Client: The target is glutaredoxin 2 from Gammaproteobacteria: MNTSSTRLILYHTAGCHLCDEARQLLTRIPEITVEEVEIGDDPLLTERYGTRIPVLLQPESGLTLDWPFTLQAIQQWIGPIQ

My starting minibinder is: SEEAEERIVRFIVRILRYLMRRGRKLSKREIIRIARYFIRRLFGADDEAARRIIRRIIRIILRQ

Predicted starting complex, target first:
Amino acid sequence: MNTSSTRLILYHTAGCHLCDEARQLLTRIPEITVEEVEIGDDPLLTERYGTRIPVLLQPESGLTLDWPFTLQAIQQWIGPIQ
Amino acid sequence: SEEAEERIVRFIVRILRYLMRRGRKLSKREIIRIARYFIRRLFGADDEAARRIIRRIIRIILRQ
Repeated sequence: MNTSSTRLILYHTAGCHLCDEARQLLTRIPEITVEEVEIGDDPLLTERYGTRIPVLLQPESGLTLDWPFTLQAIQQWIGPIQ
Repeated sequence: SEEAEERIVRFIVRILRYLMRRGRKLSKREIIRIARYFIRRLFGADDEAARRIIRRIIRIILRQ
């Protein structure tokens, strides 16, 4: 009955074409919910992620996945854990 | 657009200032190289736009 999805954060900035590519991959995974976080207006986020974007984060575990990643890499990184 | 270019300038200036704070001494040539890398990697600006953006970054970072 109850279904849940894996929540991910996508660190990005406006105009970033690699971030657009990451977004396109994420739309192909129906089991996830993605919160997009713009980093360009936040000095701390730009400092931490600016050289690395697009970056995915699992907020509950703190695990990150840096570009480049494929659809398969995302799926493996999320894992099948039940 | 000019507004989009301004955002790119601010973004890359912030990255460069972060790198300089960490003790990296950056020459003008290195600043241009780093800026061009991120402009191309992240934003895909054409050569004319990239040149405009880099000129503005250099002015801000080096006060030229």

What is the site like?

Consultant: Binder helix 1 lays Phe11 against target Thr13, Ile39, Gly40, Thr46 and Gly50, while its Tyr18 and Arg21 meet target Glu47. Binder helix 2 and the following loop cover target Gly15 to Leu18, Thr51 and Ile53. All structures and effects on binding here are computed by a predictive model, not measured.

Client: What does R14Y do in binder helix 1?

Consultant: It is predicted to weaken binding greatly. Arg14 rests against target Pro43 and Thr46, whereas the tyrosine design cannot be placed reliably. A rigid ring may fit here less well than a flexible, charged chain.

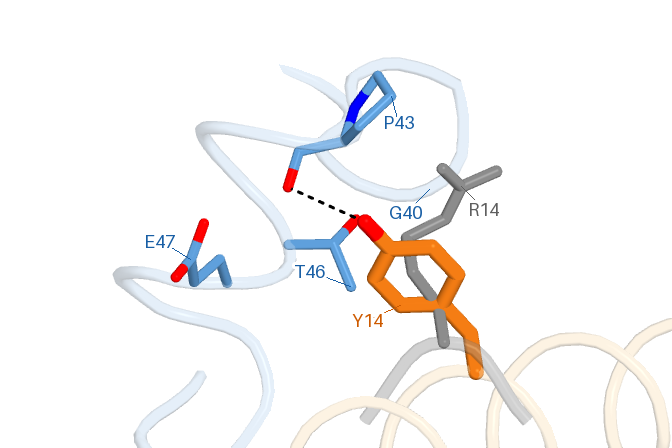
R14Y near target Gly40, Pro43, Thr46 and Glu47, with the old side chain gray, the new orange and the target's residues blue. Dashes in these pictures mark polar contacts in a single prediction; the discussion ignores those that don't recur across predictions.

Client: And R7K with F38L?

Consultant: Predicted binding is essentially unchanged, so the parent stays. Lys7 gives up a glancing contact with target Ala14. On binder helix 2, Leu38 meets target Thr51 as phenylalanine does, suggesting the ring is dispensable.

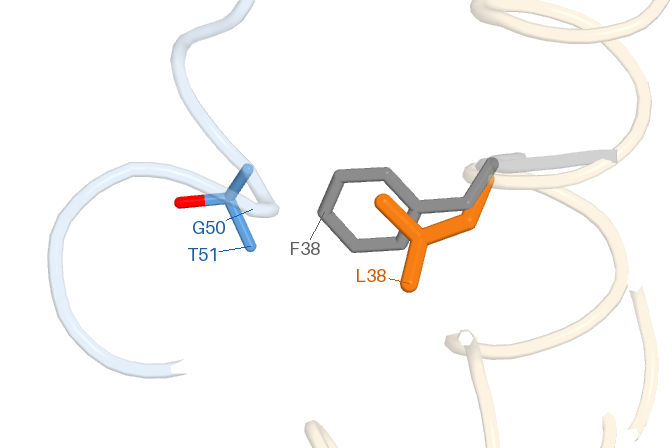
F38L beside target Gly50 and Thr51.

Client: What about A45V, in the loop after helix 2?

Consultant: That is a predicted gain, and it becomes the parent. Neither residue steadily touches the target, and binder Phe43 loses contact with target Cys16, so the contacts don't explain it.

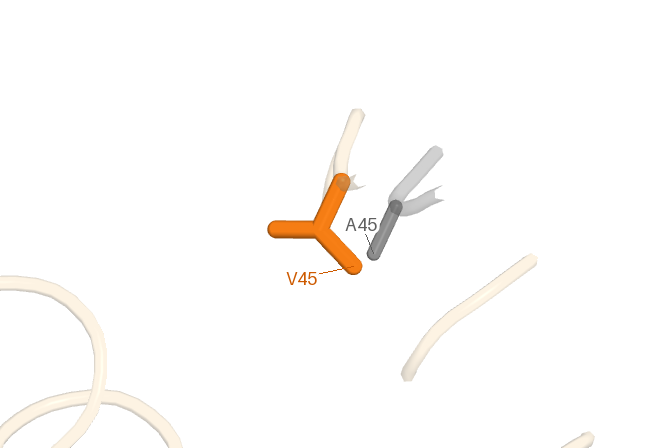
A45V, with no target residue close enough to draw.

Client: How does R14Y fare with Y37H?

Consultant: The predicted loss is large. In this parent, Arg14 hydrogen-bonds to the backbone of target Gly40. Tyrosine loses that bond and target Pro43, keeping only Thr46. Binder position 37 makes no lasting contact either way.

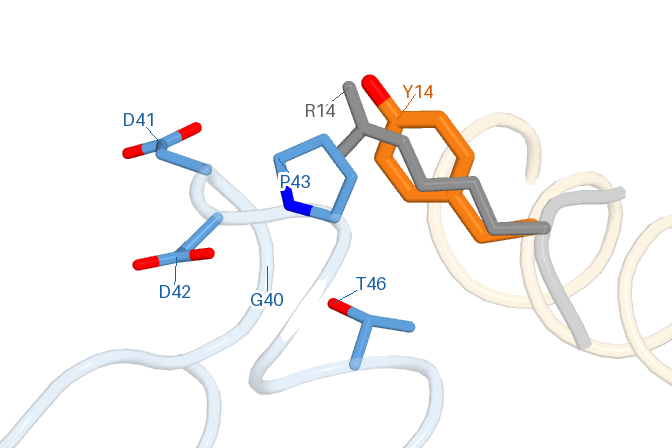
R14Y near target Gly40, Pro43 and Thr46.

Client: And I15Y with F38Q?

Consultant: Binding is predicted to weaken sharply. Binder Ile15 and Phe38 cover target Gly50 and Thr51, and the new design has no dependable placement. Crowding at 15 or polarity at 38 could be responsible.

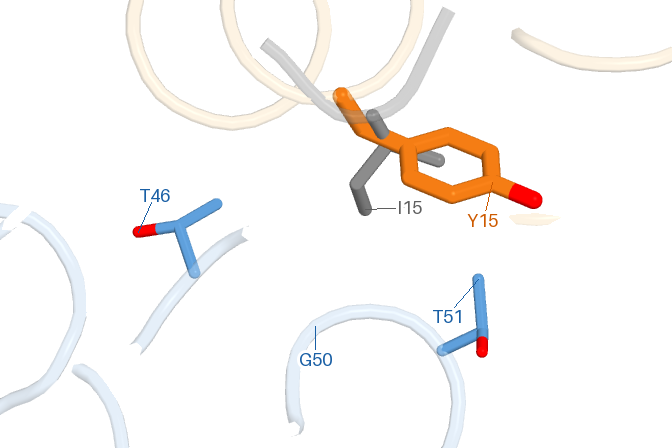
I15Y beside target Thr46, Gly50 and Thr51.

Client: What of A4L and L19M, both in helix 1?

Consultant: They are predicted to strengthen binding, and both carry forward. Unlike alanine, Leu4 just reaches target Ala14 and Gly15, and binder Phe43 regains target Cys16. Binder position 19 stays out of the interface. Extra nonpolar coverage may help, but neither change is tested alone.

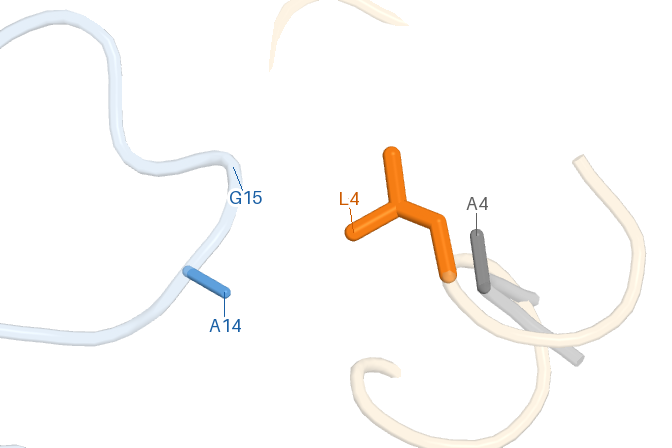
A4L beside target Ala14 and Gly15.

Client: Suppose R14Y comes with R17Q?

Consultant: That gives a predicted loss. Tyr14 again lacks the bond to target Gly40 and the Pro43 contact, and binder Phe11 also loses touch with that glycine. Neither residue at binder position 17 holds a target contact.

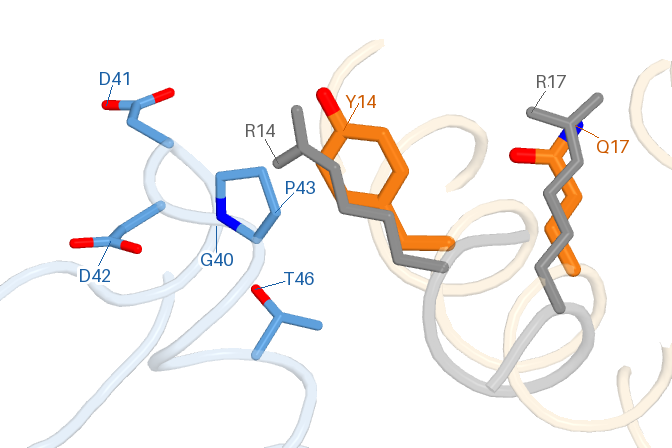
R14Y and R17Q, with target Gly40, Pro43 and Thr46.

Client: And R14Y with the loop change K25R?

Consultant: A large loss is predicted. Tyr14 touches target Pro43, Thr46 and Glu47 and bonds to the Pro43 backbone, but the Gly40 bond goes, as does binder Arg21's salt bridge to target Glu47. Binder position 25 has no steady contact. The ring's new interactions apparently don't replace arginine's.

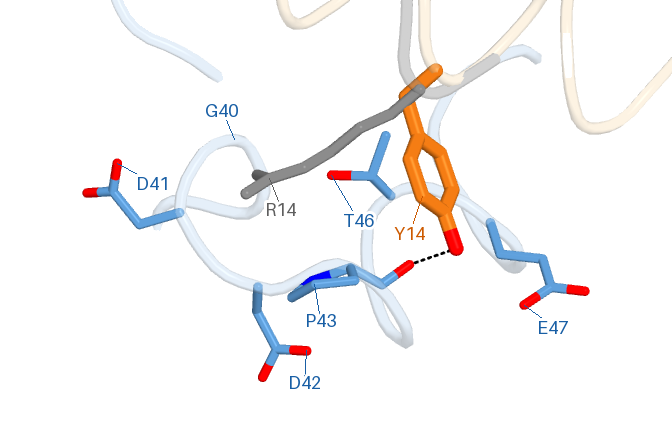
R14Y among target Gly40, Pro43, Thr46 and Glu47.

Client: What happens with L42S and F43Q, where helix 2 ends?

Consultant: They are predicted to weaken binding severely, leaving no trustworthy pose. In the parent, Leu42 touches target Ile53 and shares a backbone hydrogen bond with target His17, while binder Phe43 covers target Thr13, Gly15 and Cys16. Polar replacements probably forfeit that hydrophobic packing.

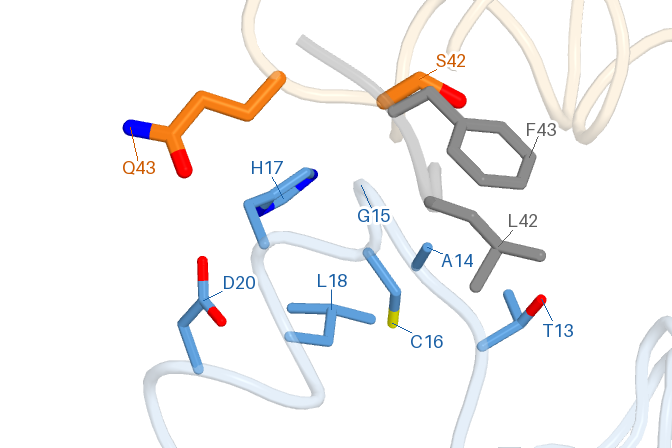
L42S and F43Q laid onto the parent's pose, near target Thr13, Gly15, Cys16 and His17.

Client: How about R21Y with F43T?

Consultant: This is a large predicted loss, with the binder's position uncertain. Tyrosine cannot reproduce Arg21's salt bridge to target Glu47, and threonine offers much less surface than Phe43 to target Thr13, Gly15 and Cys16. Either could matter.

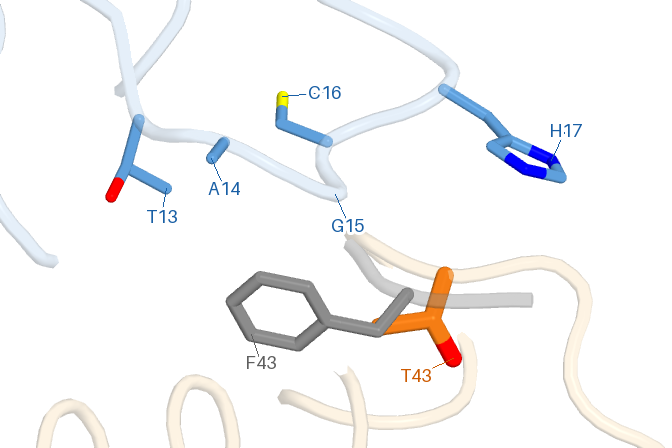
F43T near target Thr13, Gly15 and Cys16.

Client: And F11L with R14F?

Consultant: Predicted binding weakens greatly. Leu11 only grazes target Thr13, Ile39 and Thr46, where phenylalanine covers a broad patch. Binder Phe14 lies against target Pro43, Thr46 and Glu47, but its ring cannot donate a hydrogen bond to Gly40. Binder Arg21's salt bridge also goes. Both packing and polar losses plausibly contribute.

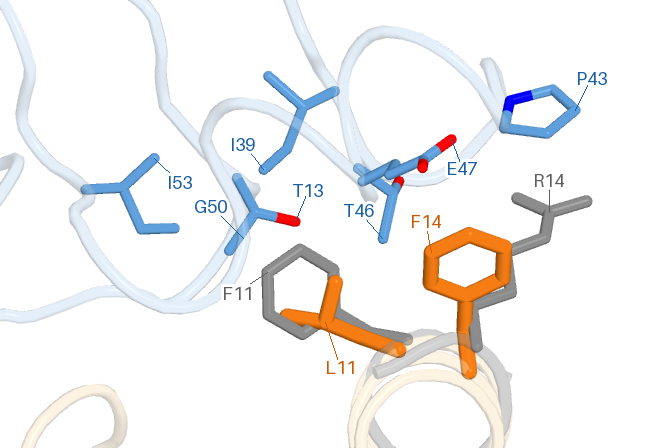
F11L and R14F with target Thr13, Ile39, Pro43, Thr46 and Glu47.

Client: What about R7K with S27D?

Consultant: The prediction is about level, and the parent is kept. Arg7 now forms salt bridges with target Glu38 and Asp41, which lysine loses, while binder loop position 27 stays clear. Those bridges may add little, perhaps because water competes for the charges.

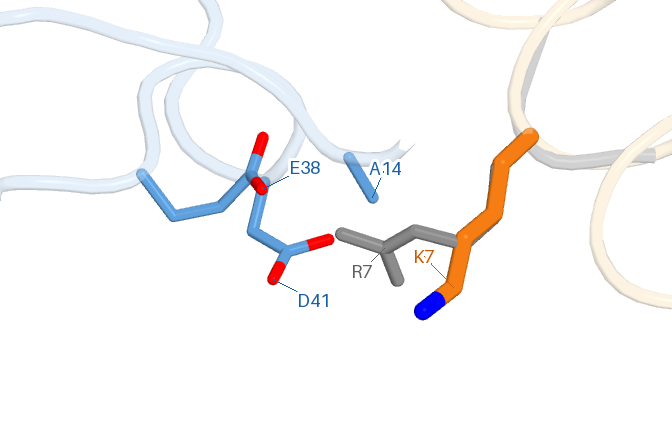
R7K near target Ala14, Glu38 and Asp41.

Client: And V13S with G44R?

Consultant: The pair brings a predicted gain and enters the parent. In the binder loop, Gly44 only brushes target Gly15 and His17, whereas Arg44 lies against that histidine and hydrogen-bonds to it. Binder position 13 has no steady contact, so arginine is the likelier cause, though it isn't isolated.

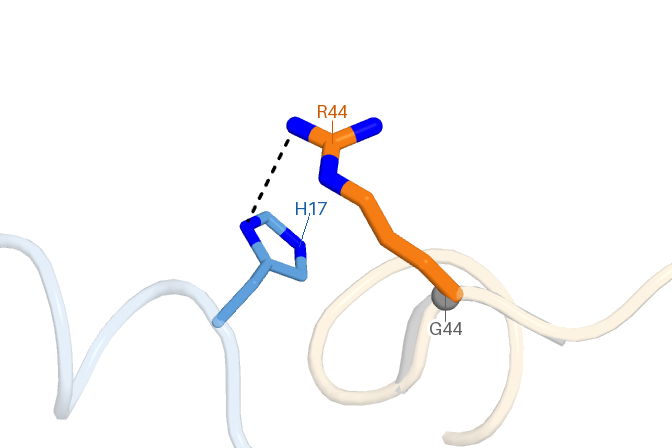
G44R beside target His17.

Client: What do F38S and R41L do in helix 2?

Consultant: They are predicted to weaken binding markedly. Ser38 loses the contact with target Thr51, while Leu41 keeps arginine's backbone bond to target His17 and its contact with Leu18. That points toward lost packing at 38, although removing the charge at 41 may also count.

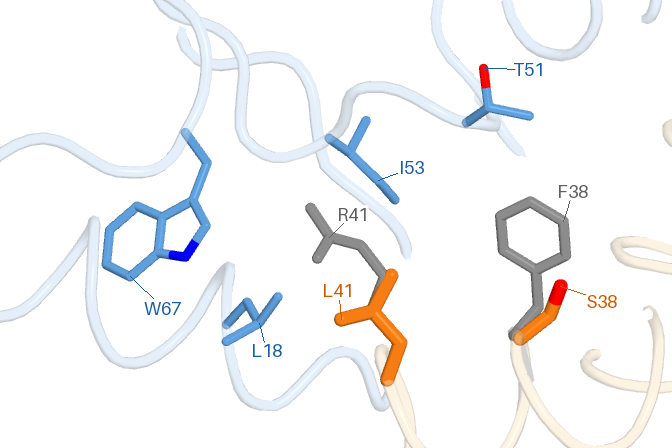
R41L and F38S with target Leu18, Thr51, Ile53 and Trp67.

Client: How do R14K and L42V fare?

Consultant: A loss is predicted. Lys14 keeps the bond to target Gly40 but loses Pro43. Val42 keeps its backbone bond but trades target Ile53 for Cys16. Elsewhere, binder Ile15, Arg21 and Arg41 lose interactions with target Thr51, Glu47 and His17, respectively. New contacts, including a salt bridge from binder Arg44 to target Glu21, seem not to compensate.

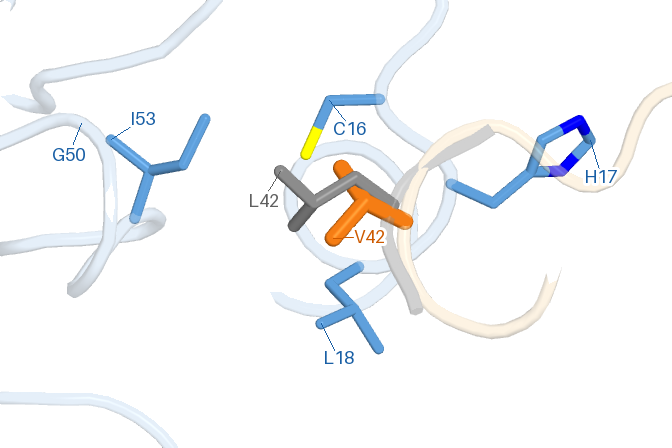
L42V near target Cys16, His17 and Ile53.

Client: And F38P with F43Y?

Consultant: That is a heavy predicted loss. Pro38 no longer meets target Thr51, and proline may distort helix 2. Binder Tyr43 keeps phenylalanine's contacts, though its hydroxyl could carry a cost. Binder Leu42 gains target Cys16, but binder Arg10 loses a salt bridge to target Asp41.

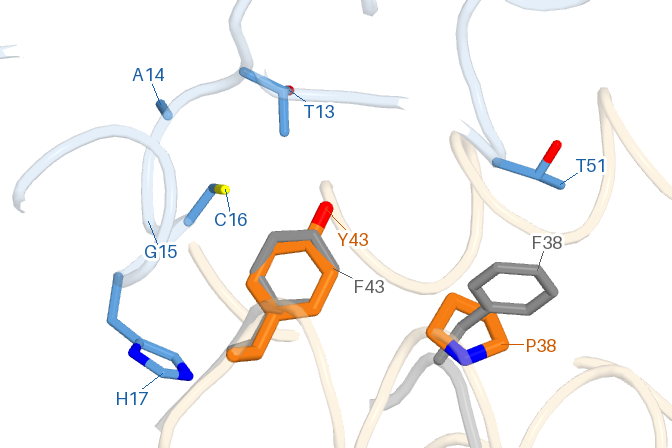
F43Y and F38P with target Thr13, Gly15, Cys16 and Thr51.

Client: Which design is best overall?

Consultant: The one carrying A4L, V13S, L19M, G44R and A45V. Its interface is confidently modelled, with a large predicted gain over the start: SEELEERIVRFISRILRYMMRRGRKLSKREIIRIARYFIRRLFRVDDEAARRIIRRIIRIILRQ

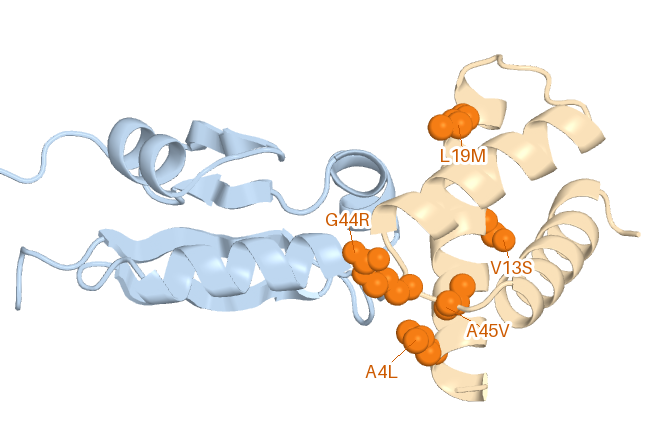
The final complex, with the target pale blue, the binder pale orange and side chains that differ from the start as orange spheres.

Client: So what does this target want from a binder?

Consultant: On binder helix 1, the predictions favor phenylalanine at 11 across the patch around target Ile39, isoleucine at 15 over target Gly50, and arginine at 14, reaching both Pro43 and the Gly40 backbone of the target. Binder Arg21's salt bridge to target Glu47 is missing in several designs that lose ground, whereas binder Arg7's bridges look expendable.

On helix 2 and its loop, they favor phenylalanine or leucine at 38 against target Thr51, leucine at 42 against target Ile53, and phenylalanine at 43 over target Thr13, Gly15 and Cys16. Target His17 takes hydrogen bonds from the binder backbone at 41 and 42, and from binder Arg44.

They disfavor aromatic rings at 14, small or polar replacements at the hydrophobic positions, and proline within helix 2. Most of this is inferred from paired changes, so the preference for arginine over tyrosine at 14 is the firmest lesson.